Designing a nanobody against FlgN

The target, the flagellar protein FlgN from Myxococcota, offers a mostly helical site where greasy side chains lie among charged and polar ones. A binder has to cover the nonpolar patches without stripping water from polar groups that it cannot pair with. All structures and outcomes here are model predictions, and experiments might show something different.

Target sequence: MNAEELVRTMRAALESEREAIRRLDREGVTQAAATKEQILTRVHDAPASERPALVAALSDLKIELRQNLLLLAHARDYLREAIELCHPSGRGRLEAKV

Starting nanobody: QVQLVESGGGSVQPGGSLRLSCVVSGYLFDFYSVGWFRQVPGKGLEWVSGINIIIGLTYYADSVKGRFTISQDNAKNTVYLQMNSLKPEDTAMYYCAANFVTVVFNPDRAYWGKGTQVTVSS

Predicted starting complex, target first:
């Protein structure tokens, strides 16, 4: 993965994530998280020759990643409350692992 | 390959303190969530604490809240667990683990350290 591909693909995933958060779309949020993880795994595995450009691109993307993570943390609290109203036993083991 | 190395374990008396360190290799430190887990022989892993490196949000299990503090030093690629007011039931092997930032920590896709022993006894 080169830096141009990283920027293009990560920004597309972050836009899709914001759209999913706005709609409270749990499946869309889960898919965006998986996509971001796949992109970062490819960056981790990239050749050392690509690293300086990837580091520069990641510095620029960090602000956008941070903004979406903060939005998601906020929306997750609302999503949990809605689930608890519909499914009172909806607290799970996964919440304890965060 | 990402490597995590825990240190700082040891033996202390009840009420004592220890600080654990987790050094995460590689250039993607800022893009991890890091967690501390503990295990008593013959029992399952128990989640203790976690931190999202990008946003700096910290999380604690109820059993350690108020006694343990997780923190980060990005210049050293290190996550710390300050453990105060230690109790015999805190005796365990302590592991750090890292995921790329996600909504939910997934231990099946985490990188794991080899652990550091903490023993609290009179």

Numbering runs sequentially along each chain, with no antibody scheme. Every edit is to the nanobody, whose binding loops are CDR1, CDR2 and CDR3. Each candidate is made from the best design so far and compared with it.

1. Is the Y27V/R109V candidate predicted to be the better binder? Result: No, it is predicted worse. In CDR1, Y27 hydrogen bonds to the backbone of target V43 and lies against target V43, R51 and V55; valine keeps only R51 and V55. In CDR3, R109 forms a salt bridge with target E37, which valine merely grazes. Either loss could be responsible, since the edits come together.

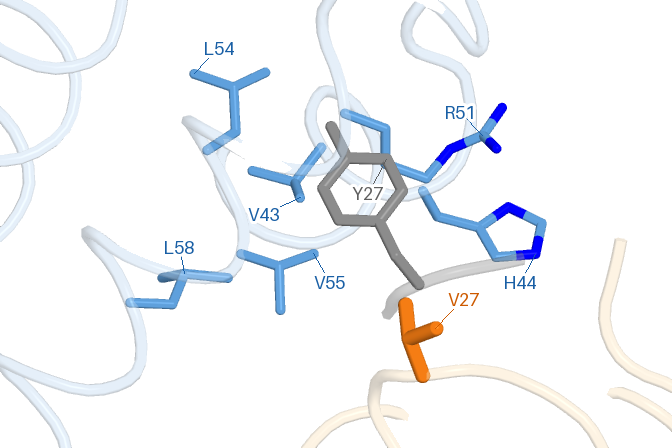
Y27V beside target V43, H44, R51 and V55, with the old side chain gray, the new one orange and target residues blue. Here and below, any dashes link polar atoms that lie close in one sampled model; the text follows the consensus of the predictions, so the two can differ.

2. In the model, does F100P tighten or loosen the complex? Result: It loosens the complex. The CDR3 ring of F100 covers target E37, L40 and T41, whereas proline falls short of T41. The binder gains hydrogen bonds from Y27 and a contact from F31, but these apparently cannot offset the smaller side chain or proline's constraint on the backbone.

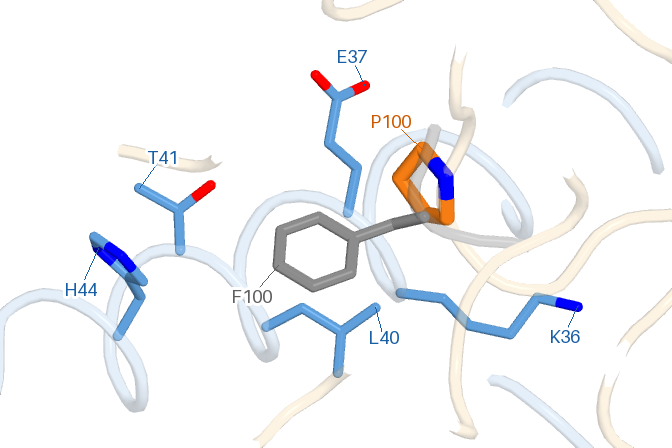
F100P with target E37, L40, T41 and H44.

3. Is I54L expected to gain or lose affinity? Result: It gains predicted affinity and is carried forward. In CDR2, I54 touches target R66 and L69. Leucine gives up a backbone hydrogen bond to R66 but keeps both contacts and adds target K62 and L65. Branching farther from the backbone probably lets it cover more of this nonpolar patch, which includes the hydrocarbon stems of lysine and arginine.

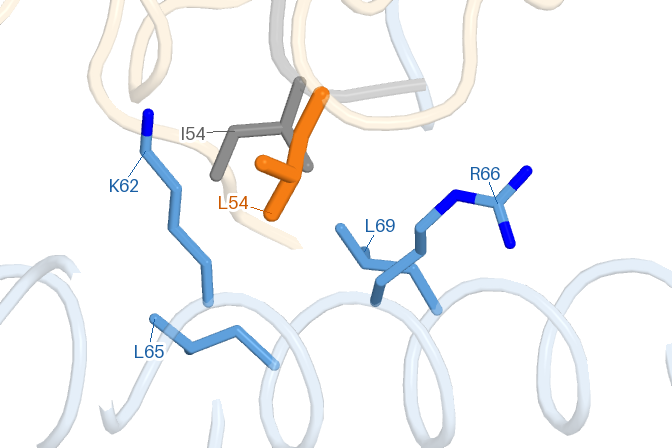
I54L with target K62, L65, R66 and L69.

4. Is L28I predicted to bind better? Result: No, it is predicted worse. In CDR1, L28 rests against target V43 and H44, while isoleucine holds only H44. Although binder Y27 picks up target V43 and F31 picks up target L40, the altered branching seems to fit less well in this design.

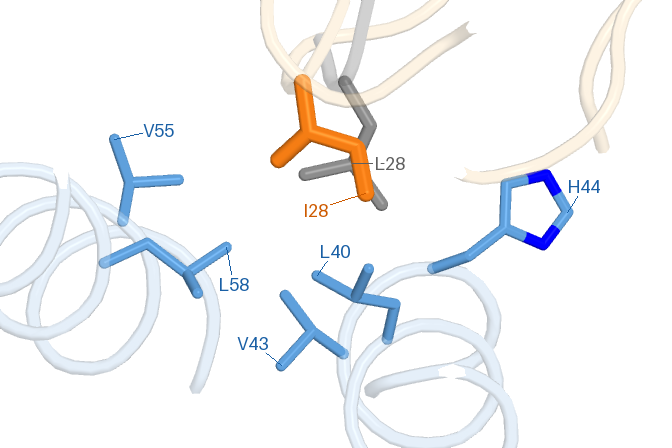
L28I with target L40, V43, H44 and L58.

5. Does D30W tighten or loosen the modelled complex? Result: It loosens it. D30, in CDR1, makes a salt bridge with target K62. Tryptophan lies against target S59 and K62 but has no charge to offer. Binder Y27 also loses its hydrogen bond to target V43, and F31 slips off K62, so the added bulk appears a poor trade for these interactions.

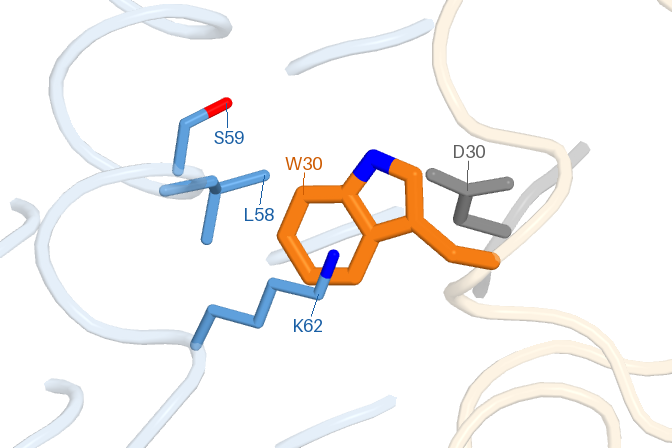
D30W with target L58, S59 and K62.

6. Does I55V gain or lose predicted affinity? Result: Neither, so the edit is not kept. I55, in CDR2, meets target R66, L69 and L70, and the shorter valine misses L70, while binder Y27 gains target V43. The L70 contact may contribute little, or the gain may balance its loss.

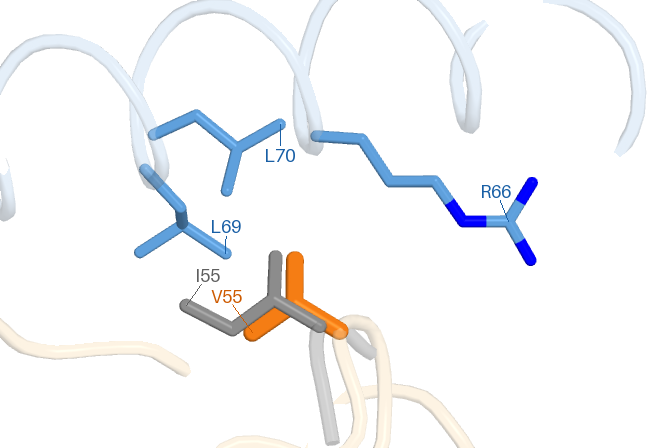
I55V with target R66, L69 and L70.

7. Is V104P predicted to be the better binder? Result: No, it is predicted comparable and is not kept. V104, in CDR3, has no consistent partner, and proline only brushes target E84. As the nanobody repositions, its T102 gains target K36 and L40, and its V103 meets target E37 while R109 loses packing there. These exchanges seem to cancel out.

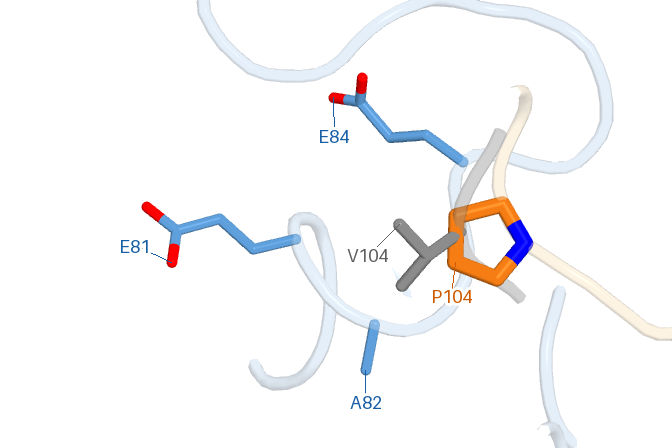
V104P near target E81, A82 and E84.

8. In the model, does Y32S/F100Y tighten or loosen the complex? Result: It loosens the complex. Y32, in CDR1, just reaches target H44, and serine has no lasting contact. Tyrosine at 100 covers target L40, T41 and H44, as phenylalanine does. However, the binder sits differently, and its Y27 loses the hydrogen bond to target V43 along with target R51 and V55. That may explain the decline, but neither edit can be singled out.

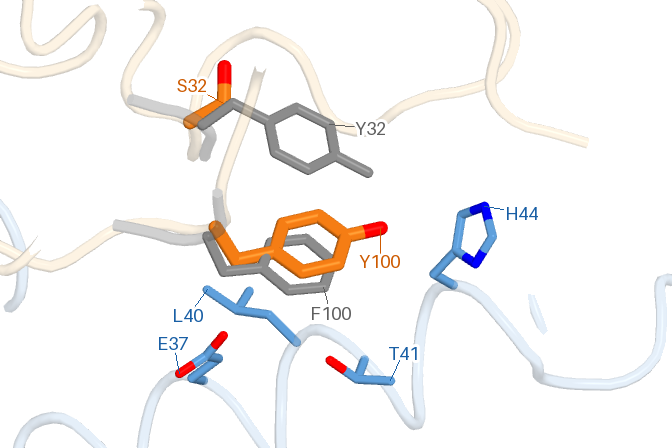
Y32S/F100Y with target E37, L40, T41 and H44.

9. Is Y27T expected to gain or lose affinity? Result: It loses predicted affinity. Tyrosine spans target R51 and V55 and hydrogen bonds to the target V43 backbone, whereas threonine only skims V55. The binder moves, its F31 meeting target L40 and its Y111 bonding to target H44, without making up the difference. A hydroxyl on a short side chain seems no substitute for one at the tip of a ring.

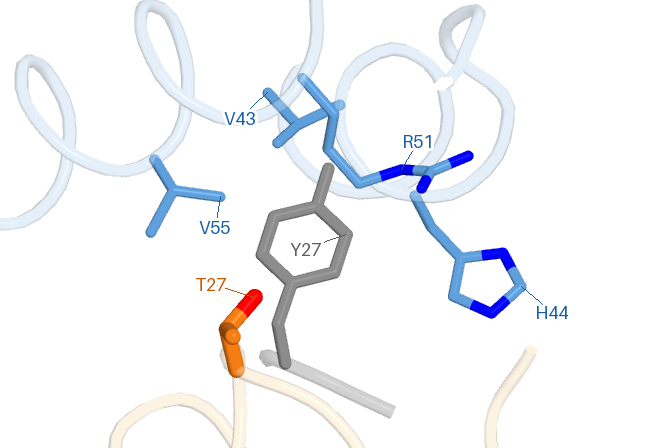
Y27T with target V43, H44, R51 and V55.

10. Is F31E predicted to bind better? Result: No, it is predicted far worse. F31, in CDR1, nestles against target L58, K62 and L65. With glutamate, the model cannot place the binder reliably, so there are no new contacts to interpret. Despite the nearby lysine, replacing a ring with a charge between leucines is likely to be costly.

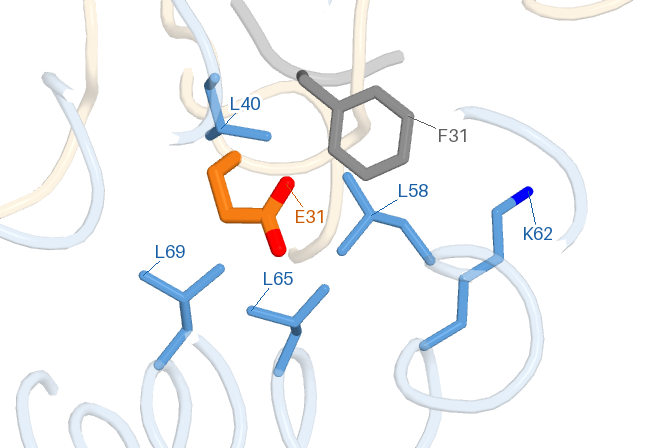
F31E with target L40, L58, K62, L65 and L69.

11. Does I55L/F105P tighten or loosen the modelled complex? Result: It tightens it, and both edits are carried forward. Leucine at 55 meets the same target R66, L69 and L70 as isoleucine. In CDR3, F105 grazes target L94, and proline has no regular partner. The binder resettles, its Y27 gaining target V43 and its R109 losing packing against target E37. The contacts do not clearly explain the gain, and neither edit can be credited alone.

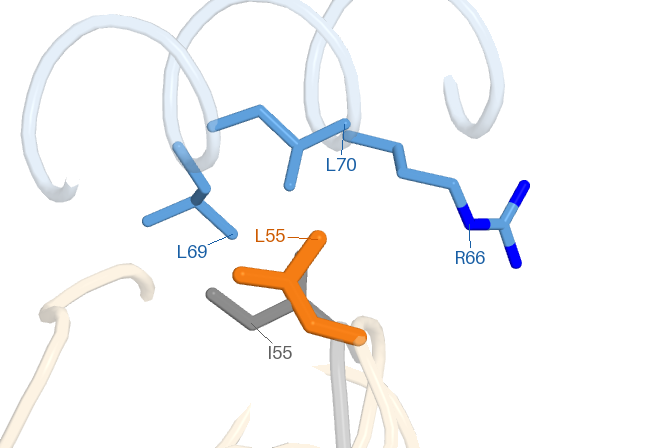
I55L with target R66, L69 and L70.

12. Does T102F gain or lose predicted affinity? Result: It loses in the prediction. T102, in CDR3, lightly touches target L69, and phenylalanine makes only glancing contact with target A33, E37 and L69. Binder F100 loses target E37, while V101 trades target L40 for E37. The ring seems to disturb its neighbours without finding a snug place of its own.

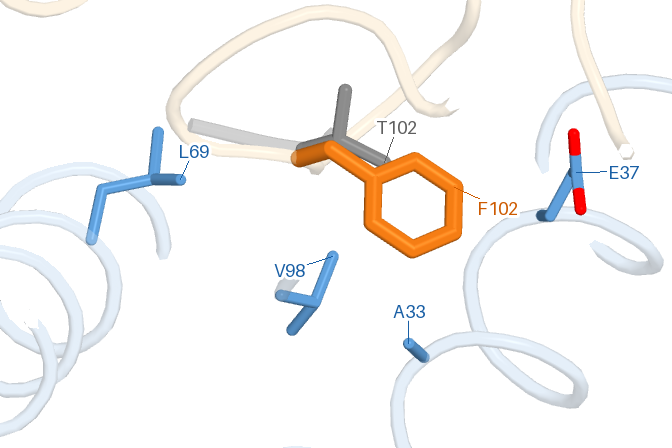
T102F with target A33, E37 and L69.

13. Is L28V predicted to be the better binder? Result: No, it is predicted far worse. Valine exchanges leucine's contacts with target V43 and H44 for target L40 alone. Binder Y27 loses both its hydrogen bond and its packing at target V43, and V101 loses target L40. Valine is probably too short to keep this part of CDR1 seated.

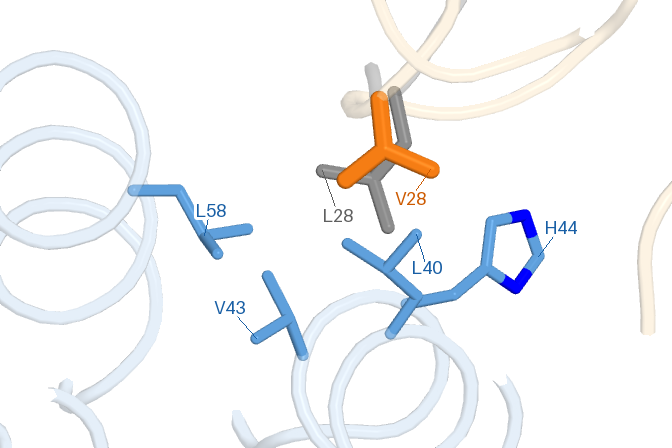
L28V with target L40, V43, H44 and L58.

14. In the model, does L28F tighten or loosen the complex? Result: It loosens the complex greatly. Phenylalanine reaches target L40, V43, V55 and L58 but leaves H44, and the nanobody is displaced. Binder V101 gains target L69, yet Y27 loses its hydrogen bond and packing at target V43, and binder L54 loses target L65. The ring appears to win its contacts at the expense of others.

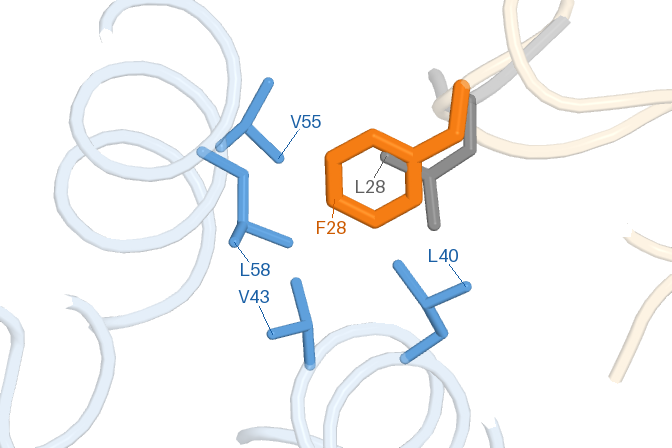
L28F with target L40, V43, V55 and L58, the old binder laid onto the new pose.

15. Is L28I, now made alongside I55L/F105P, expected to gain or lose affinity? Result: It gains predicted affinity and is carried forward. Isoleucine keeps target V43 and H44 and adds L40 and L58. The binder adjusts its position, and its framework residue S25 hydrogen bonds to target H44. The same edit fares worse in candidate 4, so the intervening edits presumably allow a placement that suits isoleucine.

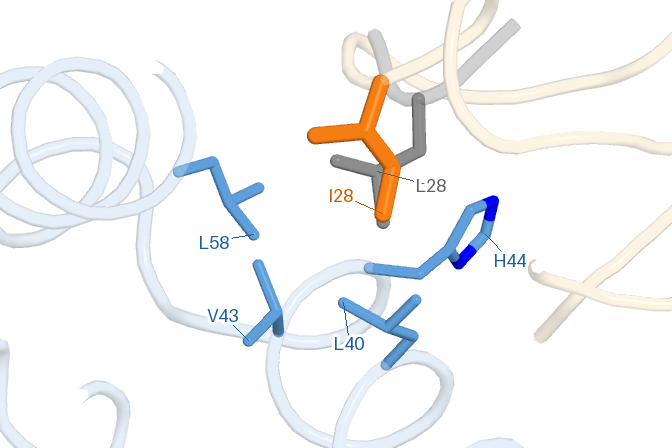
L28I with target L40, V43, H44 and L58.

16. Is N99A predicted to bind better? Result: No, it is predicted far worse. N99, in CDR3, lies against target E37 and hydrogen bonds to it, while alanine does neither. The binder moves, losing the F100 backbone bond to E37 and the S25 bonds to target H44. A salt bridge from binder R109 to E37 and closer contact between D30 and target K62 do not compensate, suggesting that the amide supports a wider hydrogen bond network.

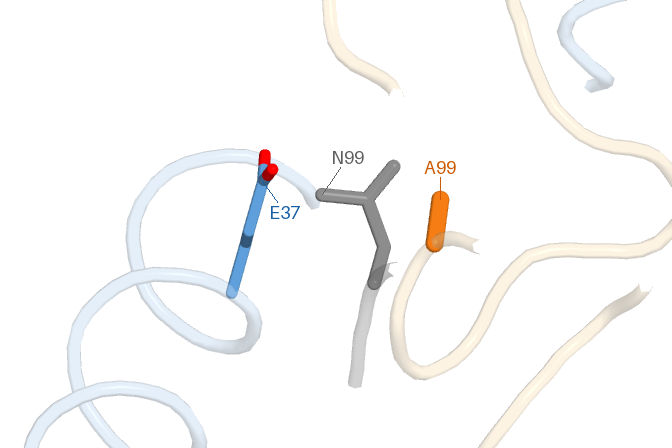
N99A with target E37.

The best design overall is candidate 15, carrying L28I/I54L/I55L/F105P. It is predicted to bind far better than the starting nanobody, and its interface is modelled with confidence.

Final nanobody: QVQLVESGGGSVQPGGSLRLSCVVSGYIFDFYSVGWFRQVPGKGLEWVSGINILLGLTYYADSVKGRFTISQDNAKNTVYLQMNSLKPEDTAMYYCAANFVTVVPNPDRAYWGKGTQVTVSS

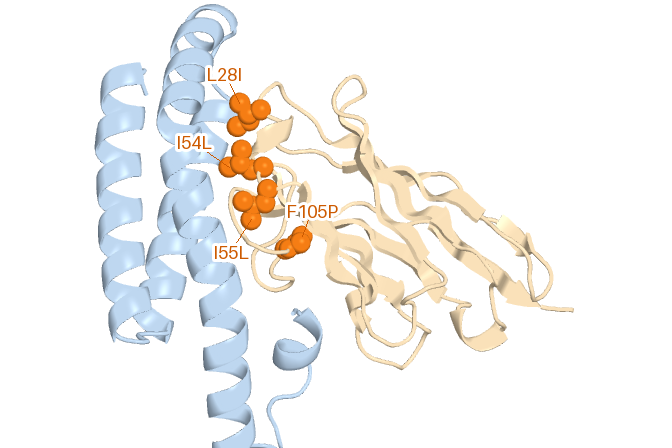
The whole final complex, with the target pale blue, the binder pale orange and side chains that differ from the start as orange spheres.

The predictions favor nonpolar side chains that fit the target's helices closely. Binder F31 covers target L58, K62 and L65, and F100 covers target E37, L40, T41 and H44. Leucine at binder position 54 spreads over the patch from target K62 to L69, while position 55 tolerates several aliphatic side chains. Position 28 needs a medium-sized aliphatic residue that holds target V43 and H44, with the choice of leucine or isoleucine depending on the rest of the design.

Among polar contacts, the predictions favor a tyrosine at binder position 27 that reaches the target V43 backbone, an acid at 30 facing target K62, and an amide at 99 bonding to target E37. They argue against an acid at 31, proline at 100, short side chains at 27, 28 or 99, and added aromatic bulk at 28, 30 or 102. Above all, they disfavor new contacts that come at the cost of those already holding the loops in place.